# Mutations in an antibody Fv modelled against ribosomal protein cS23

Target, small ribosomal subunit protein cS23 from Euglena myxocylindracea: MQKFVWKVVCLENKIAICLDQQLADKTSPVTEYFFWPQSDAWDELNKLLESKPWITLSNRIFVLNILTDLINYWDEKKSFDQSDWPLLKEKFPDVVFIYIK

Starting Fv: VH: EVQLVQSGAEVKKPGESLKISCKGSGYKWTFQFIGWVRQMPGKGLEWMGIIRLFNSTRRYSPSFQGQVTISADKSITTAYLQWSSLKASDTAMYYCARPAFYVGLGPYDLWGQGTLVTVSS VL: DIVMTQTPLSSPVTLGQPASISCRSSQSLDEDPDGPLLSWLQQRPGQPPRLLIYEASKRDSGVPDRFSGSGAGTDFTLKISRVEAEDVGVYYCMQSTHYPHTFGGGTKVEIK

The predicted pose of the binder on its target:
């Protein structure tokens, strides 16, 4: 069973996003990091995932739906700081958020 | 409500240009694709192409590549279908529609009302 | 391009009787374990197309249960168990897995 995990680095005025593949108790990178909103991270990630033949259409739709919800939420807030973490974990329990001071 | 609303019917002469529109409303269209479909009088449906509103990424059916231009204005969530020089054979009903998935695939679950284009002398 | 071939071209049916429409794709649509992205559309006279069936067998919201879809691979079927007057129109199968997205030629259902 394939599991994918979004990793999001919360930065000032942007987020950096990548996808990892989880195998048992470890992960491996599927993609590099892409920045939102400075680039169209969604489109770049979609194109990259489409190019990987082992990623099924269903898997791609699933992970991109999560990404869409995340980006829409970020666009509403325009920043994620430490006070947002409890709500972020509640809204996106399957996303790993990384805060760098 | 969620809908696709197209511009009104057009009567044109051969050689004239035309740009028709399809506006998405009723929810956030940020990552949506809008496709264009032709239906010639008494004929079936033909897929012309598709465009992503956010960044104008687009694909054409090989049959329509070079025949029309598909474009978008994301600020008003509108897709366009454009001819530089109309022919009588462009007389048809033109629909816009969206595939259900953000990746630009999946069932076309929302359709515009259609724009009738008539090209005659 | 994936060619979608529909039969019959015309299906005159007595009210209350069943109708069956066949669609064949030029290549398998089974690219995904969750099922093929094969849709059936209804176009009533003078109206835009309307989604009836998605993923070969799932009814869209508000579609009566007299409509059913089945099939996998290259062979798909739309059935109307008891044709009603409001079912008059043209029915199209459509694949939306590969660009260009393609439609079948259409089947006209009419009351005889």
């Amino acid at each position: 069973m394939q599991k994918f995990v979004w990793k999001v680095v919360c930065l000032e005025n942007k987020i950096a996003i990548c996808l990892d593949q989880q195998l048992a108790d470890k992960t491996s990178p599927v993609t590099e990091y892409f920045f939102w909103p400075q680039s169209d991270a969604w489109d770049e990630l979609n194109k990259l995932l489409e190019s990987k033949p082992w990623i099924t259409l269903s898997n791609r739709i699933f992970v991109l739906n999560i990404l869409t919800d995340l980006i829409n939420y970020w666009d509403e807030k325009k920043s994620f700081d430490q006070s947002d973490w409890p709500l972020l974990k509640e809204k996106f329990p399957d996303v790993v958020f990384i805060y760098i001071k | 409500e969620v809908q696709l609303v197209q511009s009104g019917a057009e009567v044109k002469k051969p050689g004239e240009s035309l740009k028709i529109s399809c506006k998405g409303s009723g929810y956030k269209w940020t990552f949506q694709f809008i496709g264009w479909v032709r239906q010639m009088p008494g004929k079936g449906l033909e897929w012309m192409g598709i465009i992503r509103l956010f960044n104008s990424t687009r694909r054409y059916s090989p049959s329509f590549q070079g025949q029309v231009t598909i474009s978008a204005d994301k600020s008003i969530t509108t897709a366009y279908l454009q001819w530089s020089s109309l022919k009588a054979s462009d007389t048809a009903m033109y629909y816009c529609a969206r595939p259900a998935f953000y990746v630009g695939l999946g069932p076309y679950d929302l359709w515009g009302q259609g724009t009738l284009v008539t090209v005659s002398s | 391009d994936i060619v979608m071939t529909q039969t019959p071209l015309s299906s005159p049916v007595t009210l209350g009787q069943p109708a069956s429409i066949s669609c064949r794709s030029s290549q398998s649509l089974d690219e995904d374990p969750d099922g093929p992205l094969l849709s059936w559309l209804q176009q009533r006279p003078g109206q835009p197309p309307r989604l009836l069936i998605y993923e070969a067998s799932k009814r869209d919201s508000g579609v009566p249960d007299r409509f059913s879809g089945s099939g996998a691979g290259t062979d798909f079927t739309l059935k109307i168990s008891r044709v009603e007057a409001e079912d008059v129109g043209v029915y199209y199968c459509m694949q939306s897995t590969h660009y260009p997205h393609t439609f079948g030629g259409g089947t006209k259902v009419e009351i005889k």

The site was largely helical. Heavy-chain F31 lay against target W36, W42, T68 and I71, and heavy-chain K28 against target N72. In CDR-H2, heavy-chain R52, F54 and N55 faced the region around target D40 and D43. In CDR-H3, heavy-chain F101, Y102, V103 and L105 covered target W42, L57, R60, I61 and T68. Light-chain D32 and D34 hydrogen-bonded to target S58.

All structures and binding outcomes described here came from computation, and none was measured. Numbering is sequential along each chain.

## Variant 1: heavy-chain F54H and light-chain T97L

Heavy-chain F54H with light-chain T97L raised computed binding greatly, and both mutations were carried forward. The phenylalanine had rested on target W36 and D40, whereas the histidine hydrogen-bonded to D40 and lay against W42. A polar ring plausibly suited this mixed acidic and aromatic patch. The leucine grazed target L57, where threonine had made no lasting contact. Heavy-chain R52 and N55 lost their polar links to target D40. Neither mutation was tested alone, so the gain could not be assigned.

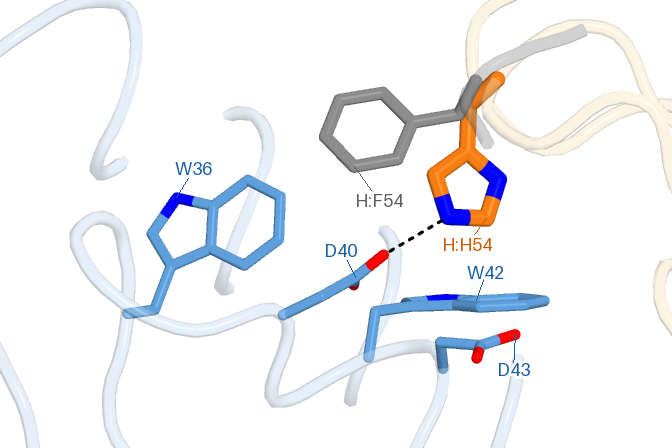
Heavy-chain F54H beside target W36, D40, W42 and D43, with the old side chain gray, the new one orange and target residues blue. Dashes in these pictures mark polar contacts in a single prediction; the text goes by what most predictions agree on, which may be fewer bonds.

## Variant 2: heavy-chain F31L and R52Q

With heavy-chain F31L and R52Q, the modelled interaction was weaker than in the best design so far. The leucine retained target W42, T68 and I71 but missed W36, while the glutamine met W42 as the arginine had. Heavy-chain N55 moved its hydrogen bond from target D43 to D40. Reduced coverage of the aromatic patch may have contributed to the decline.

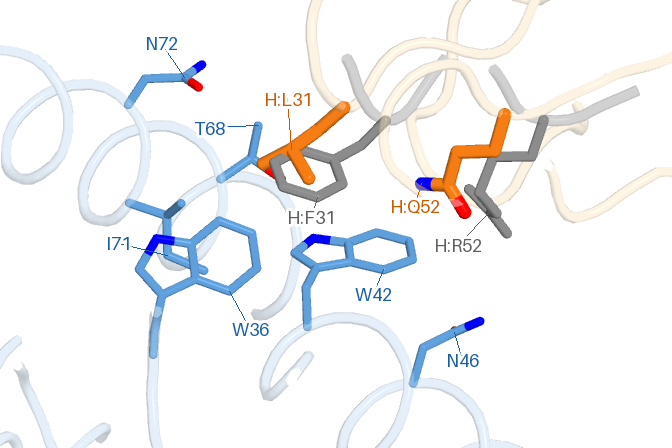
Heavy-chain F31L and R52Q with target W36, W42, T68 and I71.

## Variant 3: heavy-chain K28R and R52W

Computed binding fell sharply with heavy-chain K28R and R52W. The new arginine stayed on target N72 and added a salt bridge to E76, and the tryptophan touched target D43 as well as W42. These gains did not explain the fall. Heavy-chain N55 lost its hydrogen bond to target D43, so the bulky indole may have disturbed CDR-H2.

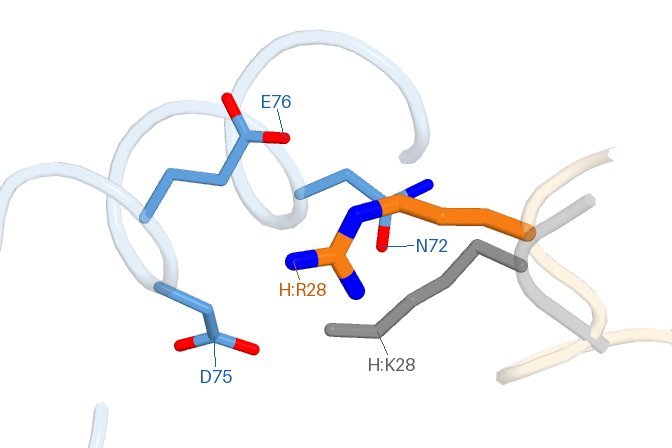
Heavy-chain K28R near target N72, D75 and E76.

## Variant 4: heavy-chain F31Y and R52V

Pairing heavy-chain F31Y with R52V made the modelled interaction much weaker. The tyrosine gave up target W36 and reached N72, and the valine lost the arginine's contact with target W42. An added hydroxyl may have fitted the hydrophobic patch poorly, or valine may have been too short; the two effects were not separated.

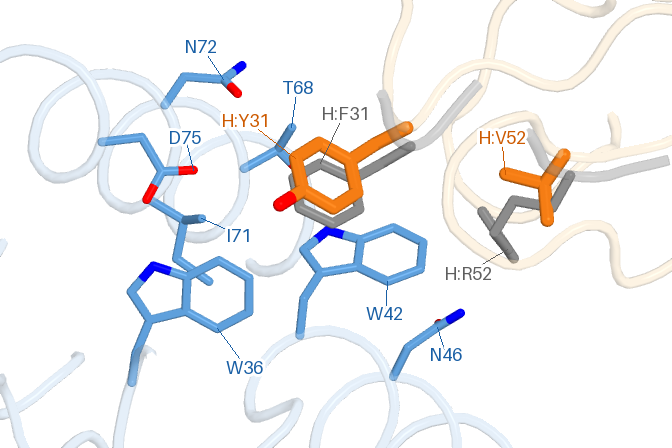
Heavy-chain F31Y and R52V with target W36, W42, T68, I71 and N72.

## Variant 5: heavy-chain Q32R and N55S

Heavy-chain Q32R and N55S lowered computed binding. Neither glutamine nor arginine engaged the target consistently. The asparagine had hydrogen-bonded to target D43, which the shorter serine only brushed. That loss may have outweighed a new salt bridge between heavy-chain R59 and target E50.

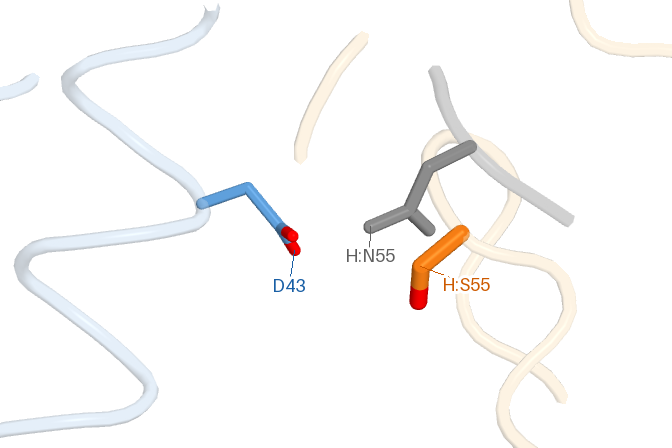
Heavy-chain N55S next to target D43.

## Variant 6: light-chain L37M and L97V

Light-chain L37M and L97V left computed binding essentially unchanged and were not retained. The methionine, like the leucine it replaced, had no persistent target contact. The valine gave up a marginal touch on target L57, suggesting that this contact had contributed little.

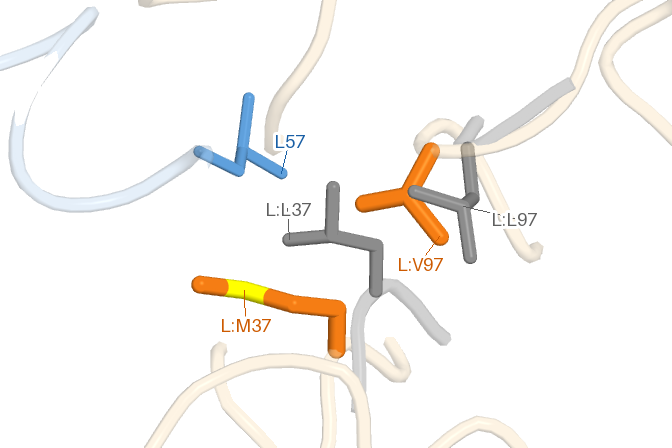
Light-chain L97V and L37M with target L57.

## Variant 7: heavy-chain W29F and R52L

The modelled interaction held about level with heavy-chain W29F and R52L, and the pair was not kept. Neither aromatic residue at heavy-chain position 29 settled against the target. The leucine preserved the arginine's packing against target W42, suggesting that an aliphatic side chain could serve there without a positive charge.

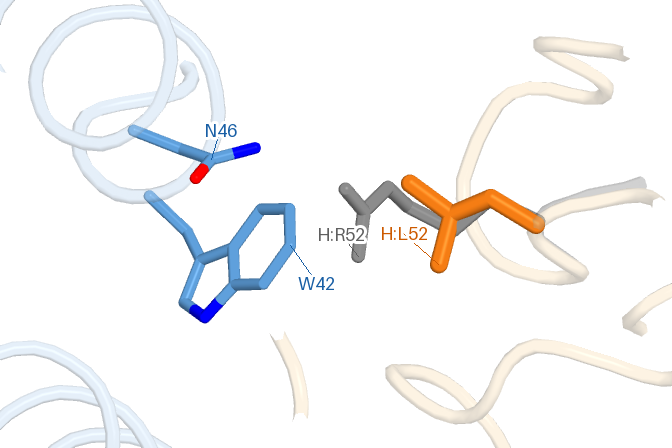
Heavy-chain R52L near target W42 and N46.

## Variant 8: heavy-chain K28N and R52L

Computed binding went up slightly with heavy-chain K28N and R52L, making this the best design so far. The lysine had only leaned on target N72, whereas the asparagine's amide formed a hydrogen bond with it. The leucine again met target W42. Heavy-chain F31 also gained target N72, and heavy-chain H54 gained target W36, so the small benefit may have been spread over several residues.

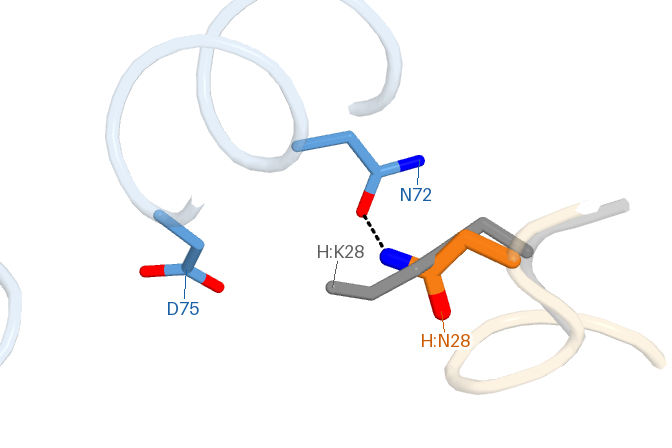
Heavy-chain K28N beside target N72 and D75.

## Variant 9: heavy-chain F31V and light-chain E31M

Heavy-chain F31V with light-chain E31M weakened the modelled interaction greatly. The valine kept target W42 and T68 and made a backbone hydrogen bond to N72, but no longer reached W36 or I71. The methionine lay on target L57 and I61, where glutamate had had no regular partner. This added packing apparently could not make up for the missing phenyl ring.

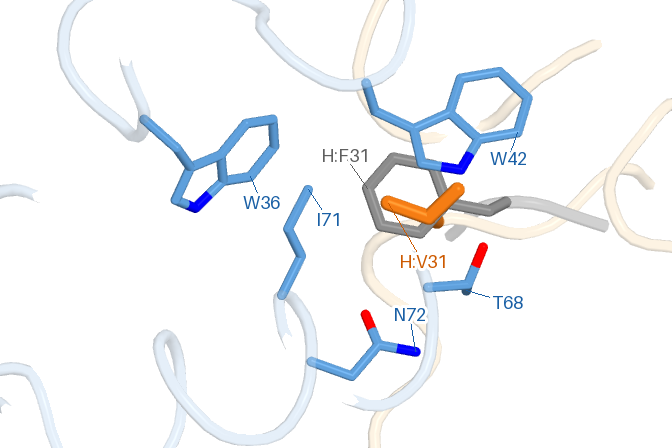
Heavy-chain F31V among target W36, W42, T68, I71 and N72.

## Variant 10: heavy-chain F31A and light-chain P33Y

When heavy-chain F31A was combined with light-chain P33Y, computed binding dropped steeply. Of the broad target patch that phenylalanine had covered, alanine touched only W42. The tyrosine contacted target I61 in place of the proline's contact with S58. Reducing a ring to a methyl group was the likelier cause, although it was not isolated.

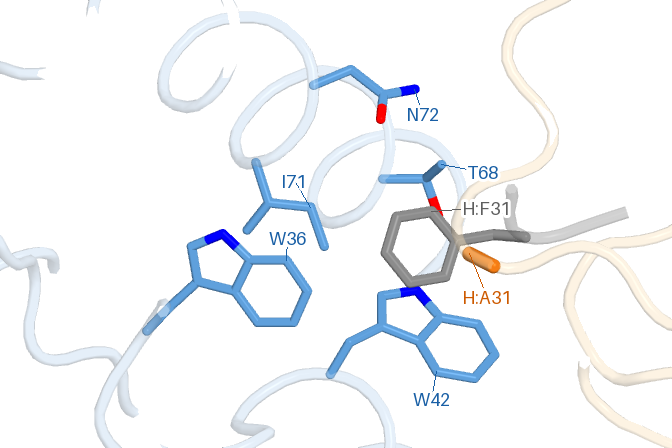
Heavy-chain F31A among target W36, W42, T68, I71 and N72.

## Variant 11: heavy-chain N28K

The heavy-chain reversion N28K made no appreciable difference to computed binding, and asparagine stayed. Lysine exchanged the hydrogen bond to target N72 for packing on that residue and a salt bridge to target D75. The two arrangements appeared comparable, which cautioned against crediting asparagine alone for variant 8.

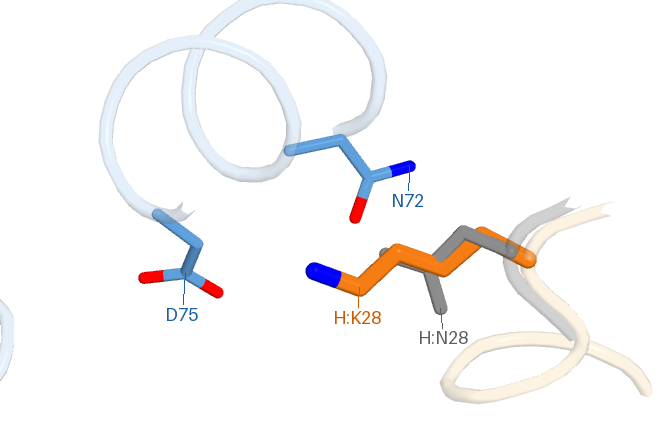
Heavy-chain N28K beside target N72 and D75.

## Variant 12: heavy-chain N28H

With heavy-chain N28H, the modelled interaction was about as strong as before, and the mutation was not adopted. Histidine rested on target N72 and directed its hydrogen bond to target E76 instead. This polar part of the site seemed to offer interchangeable partners.

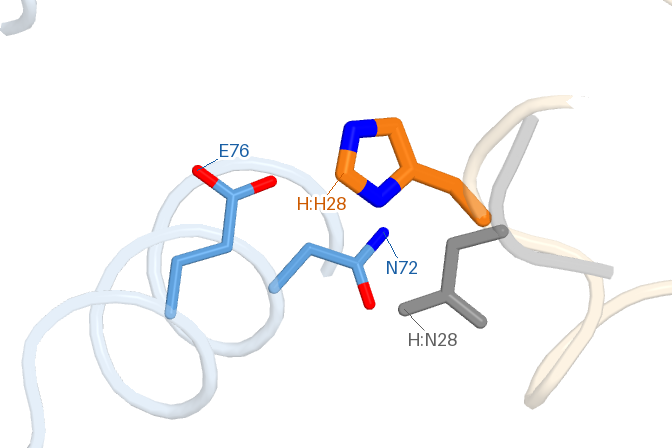
Heavy-chain N28H near target N72 and E76.

## Variant 13: heavy-chain L52F

Heavy-chain L52F alone sent computed binding far down. Phenylalanine contacted target W42, as leucine had, but heavy-chain H54 lost target W42 and heavy-chain Y102 lost target L64. The larger, rigid ring probably displaced other parts of the interface, a reading consistent with the tryptophan in variant 3.

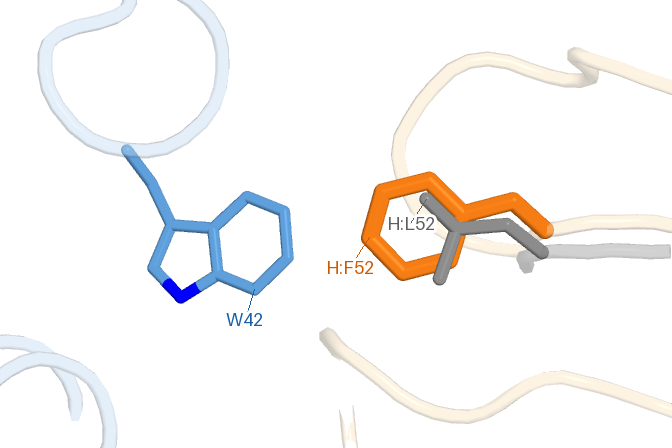
Heavy-chain L52F next to target W42.

## Variant 14: heavy-chain N28K and Y102V

Heavy-chain N28K and Y102V gave a weaker modelled interaction. The lysine remained on target N72, hydrogen-bonding to its backbone. The tyrosine had spanned target L64, N65 and T68, of which valine reached only L64, and heavy-chain F31 lost target W36. Because N28K alone had been neutral, the loss of the tyrosine's reach along the helix was the probable cause.

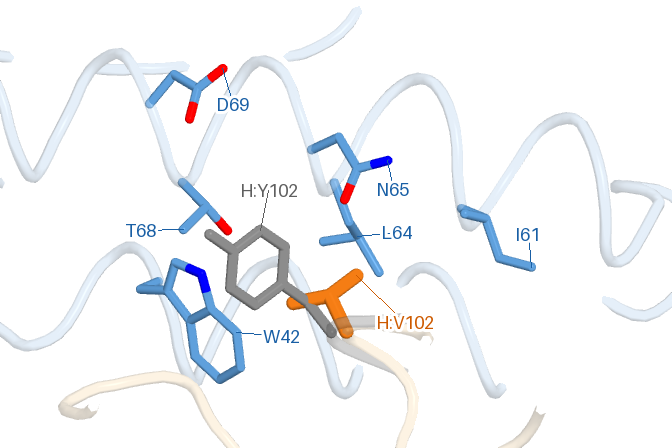
Heavy-chain Y102V with target L64, N65 and T68.

## Variant 15: light-chain G35L

Light-chain G35L strengthened the modelled interaction, and this variant became the best design so far. Glycine, lacking a side chain, had made no stable contact, whereas leucine settled against target L57. No other contacts changed, so the gain most likely came from added hydrophobic packing.

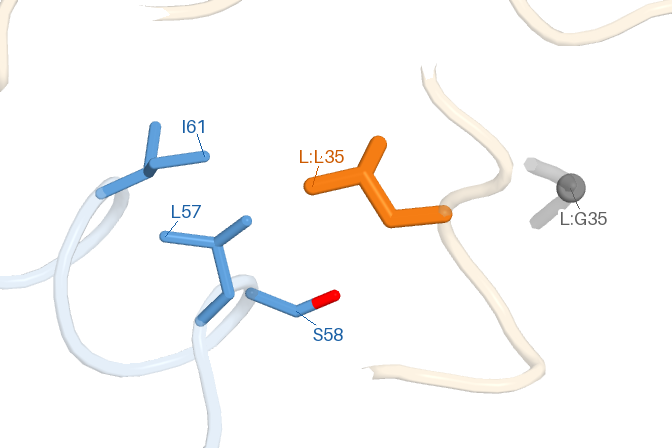
Light-chain G35L near target L57, S58 and I61, with the old binder overlaid on the new pose.

## Variant 16: heavy-chain N28H and light-chain D32T

With heavy-chain N28H and light-chain D32T, computed binding went down, and neither was kept. The histidine maintained a hydrogen bond to target N72. The aspartate had hydrogen-bonded to the backbone and side chain of target S58, but threonine only skimmed L57, and heavy-chain V103 lost target R60. Since N28H had been neutral earlier, removal of the carboxylate was probably responsible.

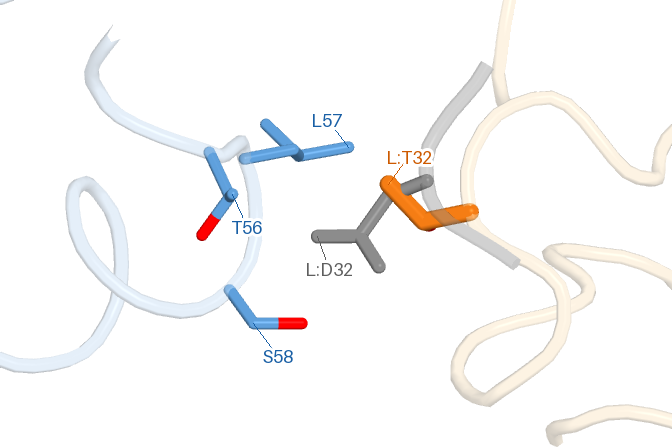
Light-chain D32T beside target T56, L57 and S58.

## Final design

Variant 15 was the best overall, carrying heavy-chain K28N, R52L and F54H and light-chain G35L and T97L. Its computed binding was far stronger than that of the starting Fv, and its interface was predicted with confidence.

Final Fv: VH: EVQLVQSGAEVKKPGESLKISCKGSGYNWTFQFIGWVRQMPGKGLEWMGIILLHNSTRRYSPSFQGQVTISADKSITTAYLQWSSLKASDTAMYYCARPAFYVGLGPYDLWGQGTLVTVSS VL: DIVMTQTPLSSPVTLGQPASISCRSSQSLDEDPDLPLLSWLQQRPGQPPRLLIYEASKRDSGVPDRFSGSGAGTDFTLKISRVEAEDVGVYYCMQSLHYPHTFGGGTKVEIK

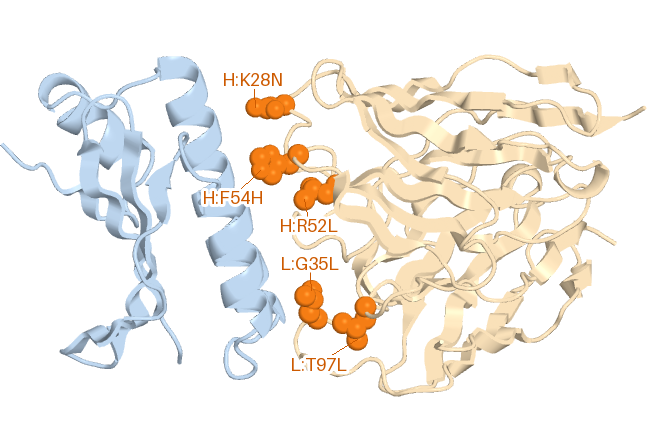
The final complex, with the target pale blue, the binder pale orange and side chains differing from the start as orange spheres.

## What the predictions favored for this target

Around target W36 and W42, the predictions favored closely fitted hydrophobic side chains. Every variant replacing heavy-chain F31, whether with leucine, valine, alanine or tyrosine, fared worse, although each carried a second mutation. Heavy-chain position 52 accepted leucine or arginine. Along the target helix, the models preferred heavy-chain Y102 across L64, N65 and T68, and light-chain L35 against L57. Heavy-chain F101, V103 and L105 also lined this helix but were never varied.

The favored polar contacts joined heavy-chain H54 to target D40, heavy-chain N55 to target D43, and light-chain D32 to target S58, each inferred from paired mutations. Heavy-chain position 28 was permissive, taking asparagine, lysine or histidine about equally.

The predictions argued against an aromatic ring at heavy-chain position 52, against smaller side chains at heavy-chain positions 31 and 102, and against mutations that gave up the hydrogen bonds to target D43 or S58.